# A nanobody on the strands and loops of an Lcl domain

The surface this nanobody covers is a patch of β-strands and neighboring loops, where asparagines and an aspartate lie among aromatic rings. It belongs to an Lcl C-terminal domain-containing protein from an uncultured Sulfurovum species. All structures and binding effects described here come from a prediction model, with none measured at the bench.

Target sequence: MIGMSSFINASSFSRANGVVNDSSTNLEWQDDYTDNNNMIKETTWENAIDYCETLTLDTKNDWRLPNLNELTSLVDDTKHNPSLNSLFENTNSNNYWSSTSPSDTNEDAWIVNFYYGFQDGNDKSFNSYVRCVRAGQ

Starting nanobody: QVQLVESGGGLVRPGGSLRLSCAASGSIDGLFKMGWYRQAPGKQRELVARIFIGGNIDYADSVKGRFTISRDNAKNAVYLQMNSLKPEDTAVYYCNAKDPGLNSQTYWGQGTQVTVSS

This is the structural model for those sequences.
Amino acid sequence: MIGMSSFINASSFSRANGVVNDSSTNLEWQDDYTDNNNMIKETTWENAIDYCETLTLDTKNDWRLPNLNELTSLVDDTKHNPSLNSLFENTNSNNYWSSTSPSDTNEDAWIVNFYYGFQDGNDKSFNSYVRCVRAGQ
Amino acid sequence: QVQLVESGGGLVRPGGSLRLSCAASGSIDGLFKMGWYRQAPGKQRELVARIFIGGNIDYADSVKGRFTISRDNAKNAVYLQMNSLKPEDTAVYYCNAKDPGLNSQTYWGQGTQVTVSS
Repeated sequence: MIGMSSFINASSFSRANGVVNDSSTNLEWQDDYTDNNNMIKETTWENAIDYCETLTLDTKNDWRLPNLNELTSLVDDTKHNPSLNSLFENTNSNNYWSSTSPSDTNEDAWIVNFYYGFQDGNDKSFNSYVRCVRAGQ
Repeated sequence: QVQLVESGGGLVRPGGSLRLSCAASGSIDGLFKMGWYRQAPGKQRELVARIFIGGNIDYADSVKGRFTISRDNAKNAVYLQMNSLKPEDTAVYYCNAKDPGLNSQTYWGQGTQVTVSS
């Protein structure tokens, strides 16, 4: 996004084929839920792990549940409701699972809530939303 | 800085209904989560229901389908509609809220007694 002859602000985000690429982190993010009736996947933590590991999207099959740091990298603190880049077409302002557990319990996993971008621990047996990630090239 | 006061508890027969209210002394807009916990004598305090900013709701399995949590930012209140009450729902019910952020504050009300008995 170098070589600016344009008045448009450069962004690290681009979207194609139901995938959002973030060049600043070299990560690719799921943004297609046709496999789930066009609804963002919402499920328990263990099923969220399994969902991402079995996802095939954009001919890729190396999707996974993001860790807390990766998921937090999506937070846009200049926005709220949701605090997420507007290139995403599948959005809500709700809790999203990370693969990271707090060090003091195996019953919880960290979530990020995308209303303001807050982190919290939540019981793995409750439901939260899922946005799978993979390493970019 | 937010004080929480519960009301609406009381004595009810099995199968009856109650609606708990939790009034806040300040704006509840922007609070990360609000909810209800309960504690029966000799038992640990347990989550009943909570609602997150953004709209996610958690219910304890024991109350799913019978209890409904809601919030009203204009009235600075959260509610718990309790239907099909059972003797095992007897407890002191506490309203709870949490600020956002790393050094967030957790607020508790003083509780309201719910007794389900013939």

At the start, the binder's Lys33 and Lys98 form salt bridges with target Asp120. Its second binding loop, CDR2, lies against target asparagines and tyrosines, while CDR1 and CDR3 reach target Phe118. Each variant makes replacements in the incumbent, the best nanobody so far.

## CDR2 and the target's asparagines

Phe52Leu in CDR2 with Lys98Tyr in CDR3 is predicted to destabilize the complex greatly. In the incumbent, Phe52 rests on target Asn95 and Lys98 pairs with target Asp120. The variant has no reliable placement. Tyrosine cannot supply lysine's charge, but either replacement could be responsible.

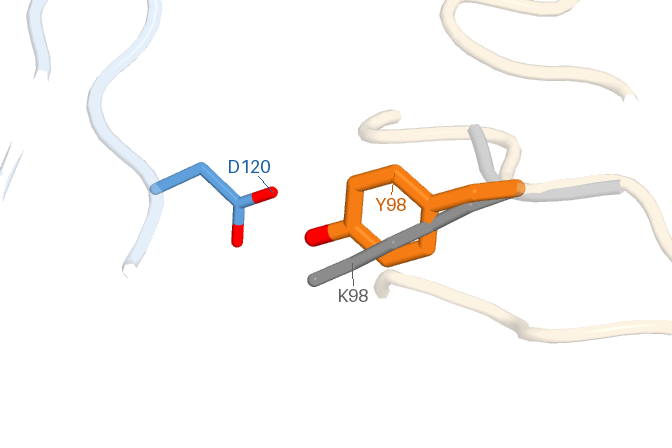
Lys98Tyr is overlaid on the incumbent's pose near Asp120, with the old side chain gray, the new one orange and the target blue. These views use one predicted model apiece and draw its polar contacts as dashes; the text counts only contacts that most of the models share.

With Asn56Pro in CDR2 and Pro100Glu in CDR3, the nanobody is far less likely to bind, by the model. Asn56 lies against target Asn94 and Asn95 and hydrogen-bonds to the latter's backbone, while Pro100 touches target Phe118. No dependable pose emerges, plausibly because proline lacks asparagine's amide and glutamate brings charge to a nonpolar contact.

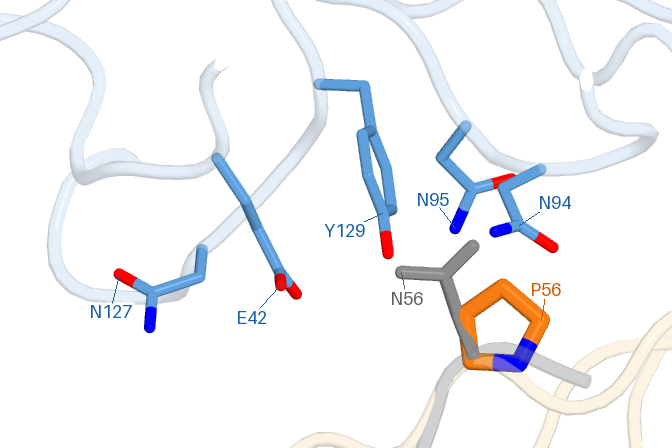
Asn56Pro is shown with target Glu42, Asn94, Asn95, Asn127 and Tyr129.

Gly54Leu, in CDR2, is strongly disfavored by the calculation. The glycine only grazes target Ser93, Asn94 and Tyr115, yet with leucine the model cannot settle on a pose. The loop may need glycine's small size or its backbone freedom.

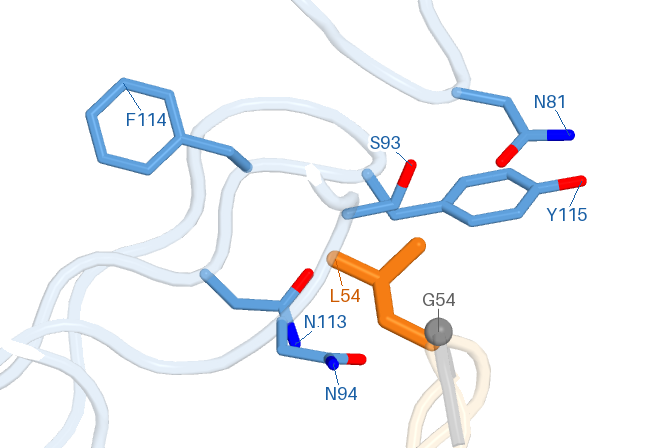
Gly54Leu is overlaid on the incumbent's pose near target Ser93, Asn94 and Tyr115.

The Phe52Gly variant is predicted to bind much more weakly. It removes the ring that covers target Asn95, and its placement becomes uncertain, suggesting that bulk here helps seat CDR2.

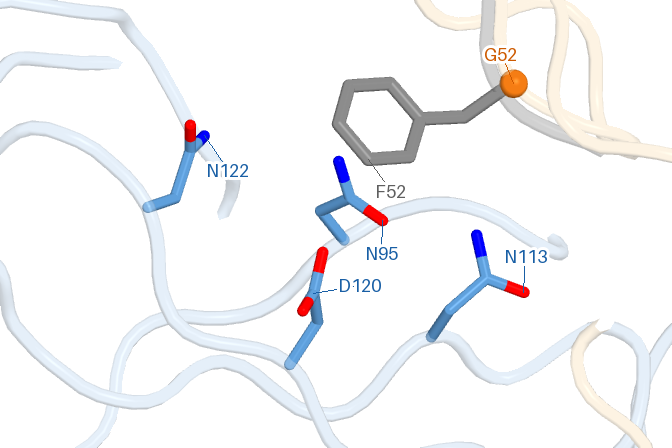
Phe52Gly is overlaid on the incumbent's pose beside target Asn95, Asn113, Asp120 and Asn122.

Combining Gly54Asn with Tyr59Trp, also in CDR2, is expected to reduce affinity sharply. Both original residues make only glancing contact, Tyr59 with target Phe126. Without a trustworthy pose, this variant cannot show which replacement does the damage.

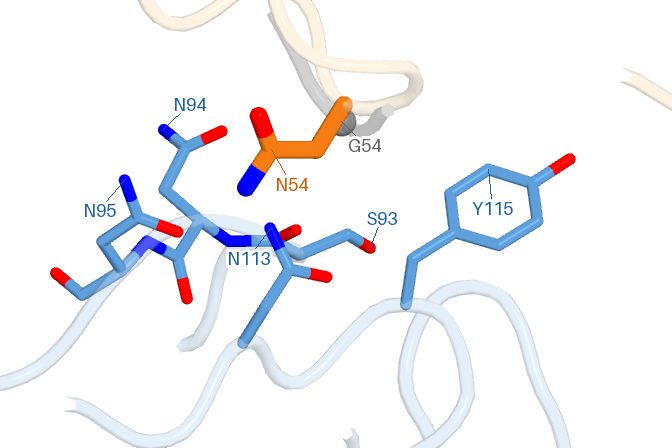
Gly54Asn is overlaid on the incumbent's pose among target Ser93, Asn94, Asn95, Asn113 and Tyr115.

The CDR2 pair Arg50Gly and Phe52Trp is disfavored by the calculation. Glycine cannot reproduce Arg50's hydrogen bond to target Asn122, and tryptophan enlarges the ring that sat on target Asn95. The pose is too uncertain to show how that ring fits.

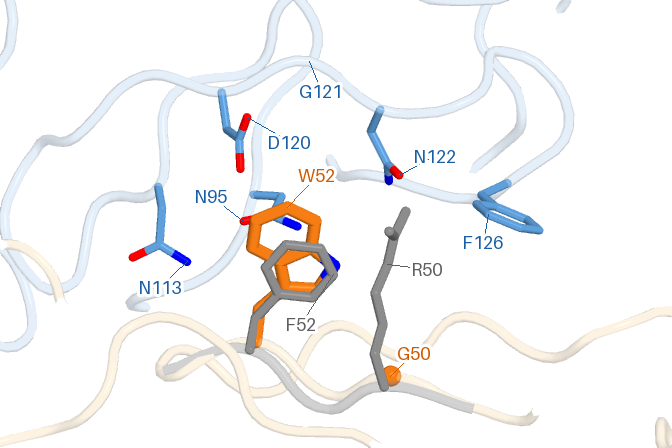
Arg50Gly and Phe52Trp appear with target Asn95, Asp120, Asn122 and Phe126.

Gly54Asn alone is predicted to destabilize the complex severely. The light contacts near target Asn94 again give way to an unreliable pose, this time with Tyr59 intact. Since a polar and a nonpolar side chain both fare badly, position 54 probably depends on glycine itself.

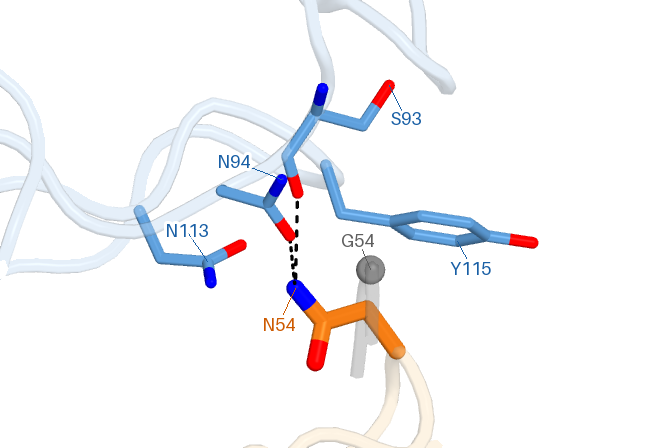
Gly54Asn appears beside target Ser93, Asn94, Asn113 and Tyr115.

## Around target Tyr116, Phe118 and Asp120

Phe32Tyr in CDR1 with Ile53Met in CDR2 leaves predicted affinity about the same. Tyr32 keeps the contacts with target Asn113, Phe118 and Asp120 and adds a hydrogen bond to the aspartate. Met53 preserves the packing on target Tyr115 and Tyr116 and the backbone hydrogen bond to Asn113. The extra bond may only repay the cost of displacing water, and the starting design remains the incumbent.

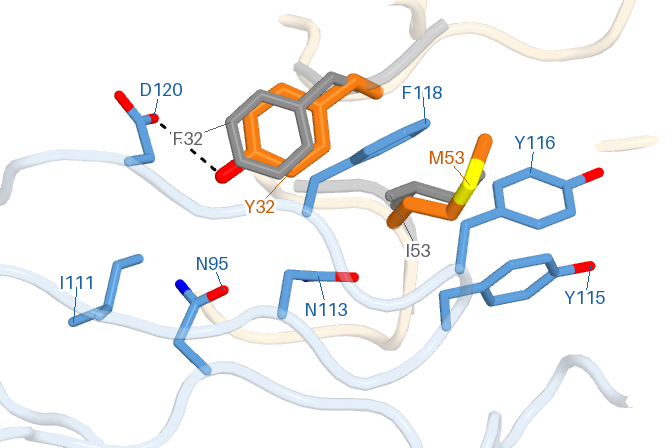
Phe32Tyr and Ile53Met are shown with target Asn113, Tyr115, Tyr116, Phe118 and Asp120.

Leu102Ser, in CDR3, is expected to enhance affinity and is carried forward. Neither side chain makes lasting contact with the target, although binder Asn56 now reaches target Tyr129. The effect may be indirect, as local contacts do not explain it.

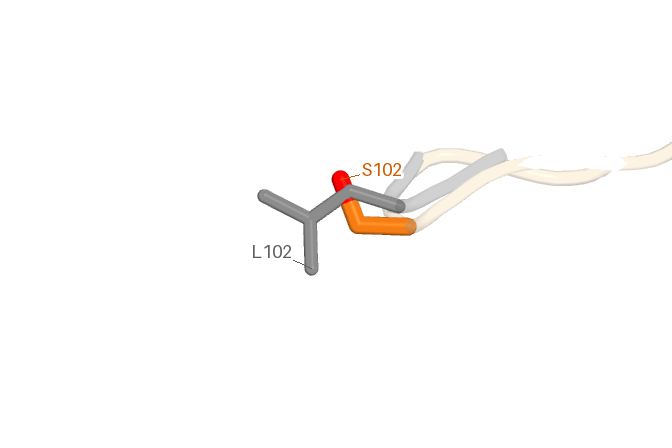
Leu102Ser is shown with no target residue close enough to draw.

The calculation is indifferent to Gly30Met in CDR1, which is not kept. Methionine, like glycine, merely brushes target Tyr116, so its length adds no firm contact.

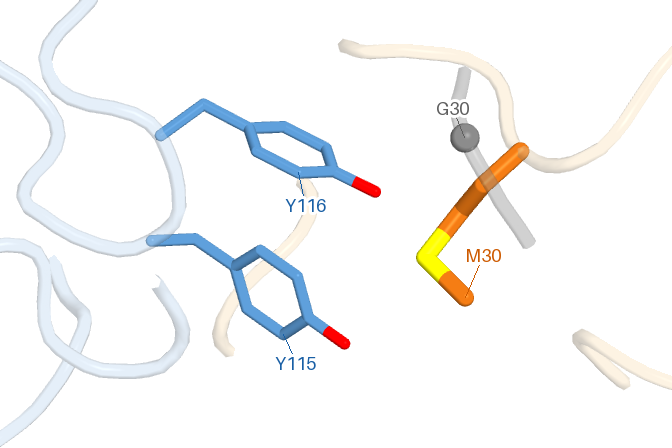
Gly30Met appears near target Tyr115 and Tyr116.

A variant with Arg50Asp and Pro100Leu is predicted to bind more weakly. Leu100 keeps target Phe118 and adds Tyr116, but Asp50 loses the hydrogen bond to target Asn122, and binder Asn56 leaves target Tyr129. Exchanging a long, positive side chain for a short, negative one may cost more than the new packing returns.

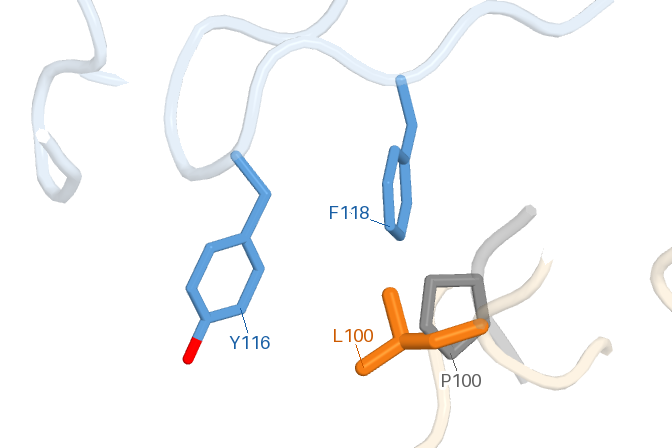
Pro100Leu is shown with target Tyr116 and Phe118.

Gly30Arg and Phe52Trp together are predicted to stabilize the complex, and both enter the incumbent. Where glycine only skimmed target Tyr116, Arg30 lies against it and makes a hydrogen bond. Trp52 keeps target Asn95 and spreads its larger ring onto Asp120 and Asn122. Either could supply the gain, and the earlier setback with tryptophan may have reflected the loss of Arg50.

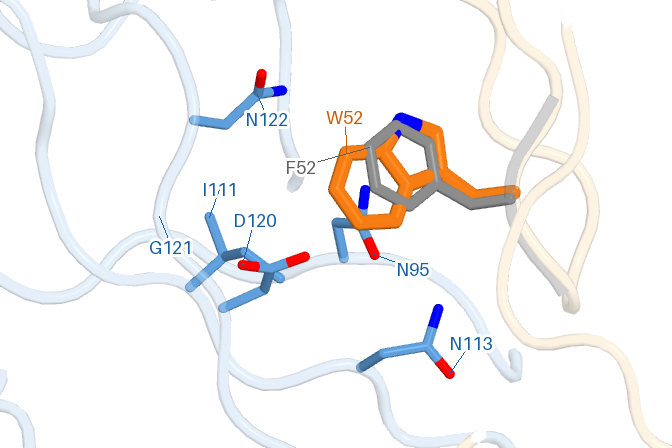
Phe52Trp appears among target Asn95, Ile111, Asn113, Asp120 and Asn122.

Adding Phe32Leu and Tyr59Val makes the nanobody more likely to bind, by the model, and both are kept. Leu32 retains target Asn113 and Asp120 but gives up Phe118, while position 59 still only grazes target Phe126. Binder Trp52 gains contact with target Ile111, perhaps because the smaller leucine lets it settle differently, though neither replacement is tested alone.

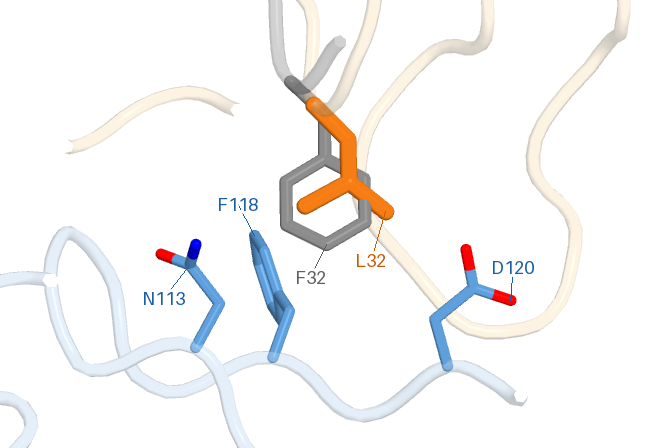
Phe32Leu is shown with target Asn113, Phe118 and Asp120.

## From target Asn94 across to Asn122

Gly55Glu with Asp58Ser, both in CDR2, is expected to reduce affinity. Position 55 stays at the fringe of target Asn94, and Ser58 keeps the incumbent aspartate's hydrogen bond to target Asn122 and its packing on Phe126. Elsewhere, binder Leu32 trades target Asn113 and Asp120 for Tyr116. Binder Trp52 loses target Ile111 but gains Phe118 and a hydrogen bond to Asp120. These mixed shifts offer no clear explanation.

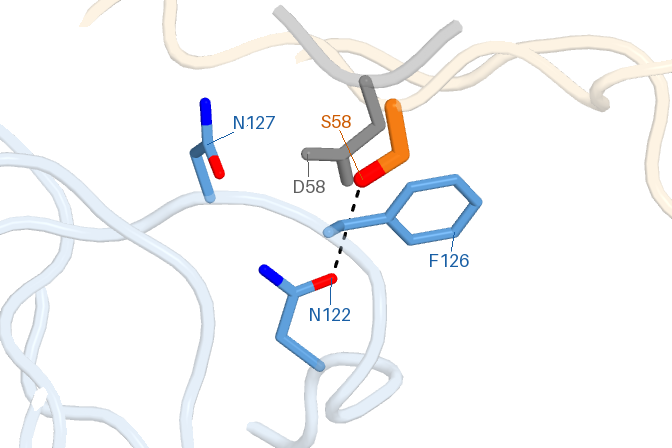
Asp58Ser appears beside target Asn122, Phe126 and Asn127.

At the same positions, Gly55Ser with Asp58Met is heavily disfavored by the calculation. The model finds no convincing pose. Methionine is a poor substitute for aspartate as a hydrogen-bond partner of target Asn122, although serine near target Asn94 may also contribute.

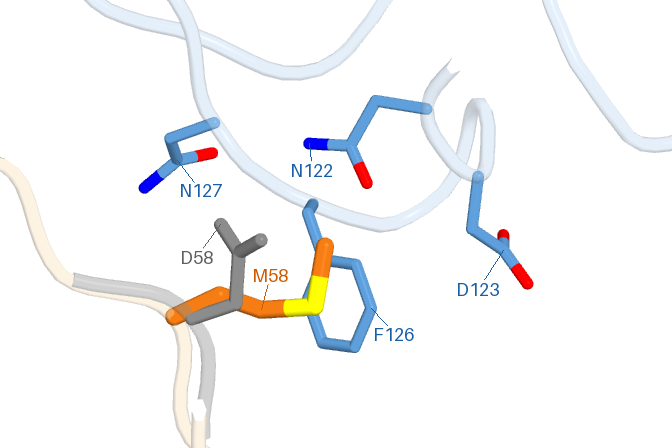
Asp58Met is overlaid on the incumbent's pose near target Asn122, Asp123, Phe126 and Asn127.

Leu32Gln with Arg50Tyr is predicted to weaken binding. Position 32 moves from target Asn113 and Asp120 to Phe118, which also gains binder Trp52 and Ile53 while losing binder Pro100. Tyr50 makes no lasting contact, so the arginine's bond to target Asn122 disappears. Every variant lacking Arg50 falls behind, which suggests that it matters, though it is never replaced alone.

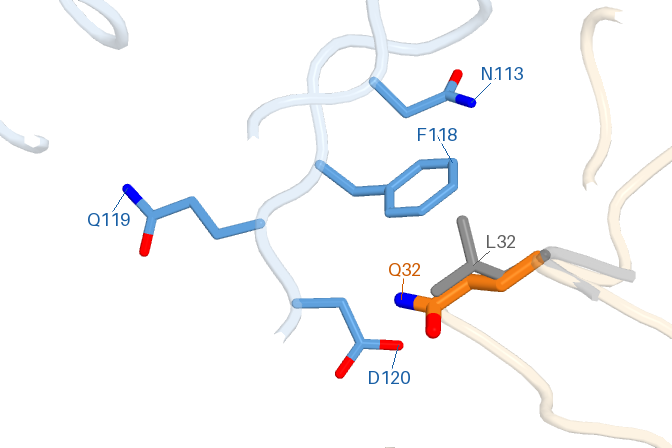
Leu32Gln is shown with target Asn113, Phe118, Gln119 and Asp120.

With Gly55Pro, the nanobody is predicted to bind more tightly and becomes the incumbent. Proline has the same faint contact with target Asn94 as glycine. Binder Leu32 shifts from target Asn113 and Asp120 to Tyr116, and binder Trp52 and Ile53 take over from Pro100 on target Phe118. Similar shifts occur in disfavored variants, so they cannot explain the gain by themselves. Proline may stiffen CDR2 in a suitable shape.

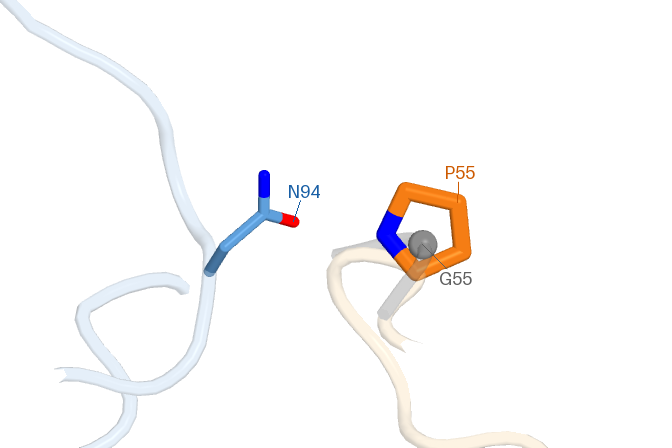
Gly55Pro appears next to target Asn94.

## The interface as a whole

The best design carries Gly30Arg, Phe32Leu, Phe52Trp, Gly55Pro, Tyr59Val and Leu102Ser. The calculation favors it strongly over the start and models its interface with confidence.

Final nanobody: QVQLVESGGGLVRPGGSLRLSCAASGSIDRLLKMGWYRQAPGKQRELVARIWIGPNIDVADSVKGRFTISRDNAKNAVYLQMNSLKPEDTAVYYCNAKDPGSNSQTYWGQGTQVTVSS

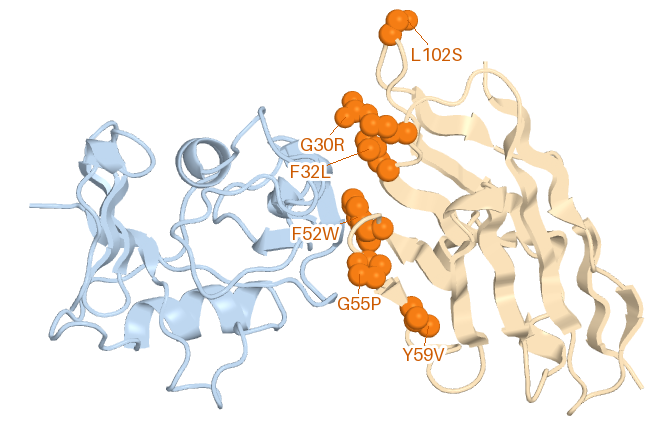
The final complex is shown with the target pale blue, the binder pale orange and the side chains that differ from the start as orange spheres.

The predictions favor a large aromatic at binder position 52, where tryptophan spans target Asn95, Ile111, Phe118, Asp120 and Asn122. Polar partners surround it: Lys33 and Lys98 for target Asp120, Arg50 and Asp58 for target Asn122, and Asn56 for the backbone of target Asn95. Side chains with nonpolar stretches cover the target's rings, with Arg30, Leu32 and Ile53 on target Tyr116 and framework Leu47 on target Phe126. The backbone of binder Ile53 also bonds to target Asn113.

Where contact is light or absent, the model prefers glycine at binder position 54, proline at 55 and serine over leucine at 102. Its clearest warnings are against adding a side chain at 54 or stripping the ring from 52. Paired replacements argue, less directly, against giving up the charged and hydrogen-bonding side chains at 50, 56, 58 and 98.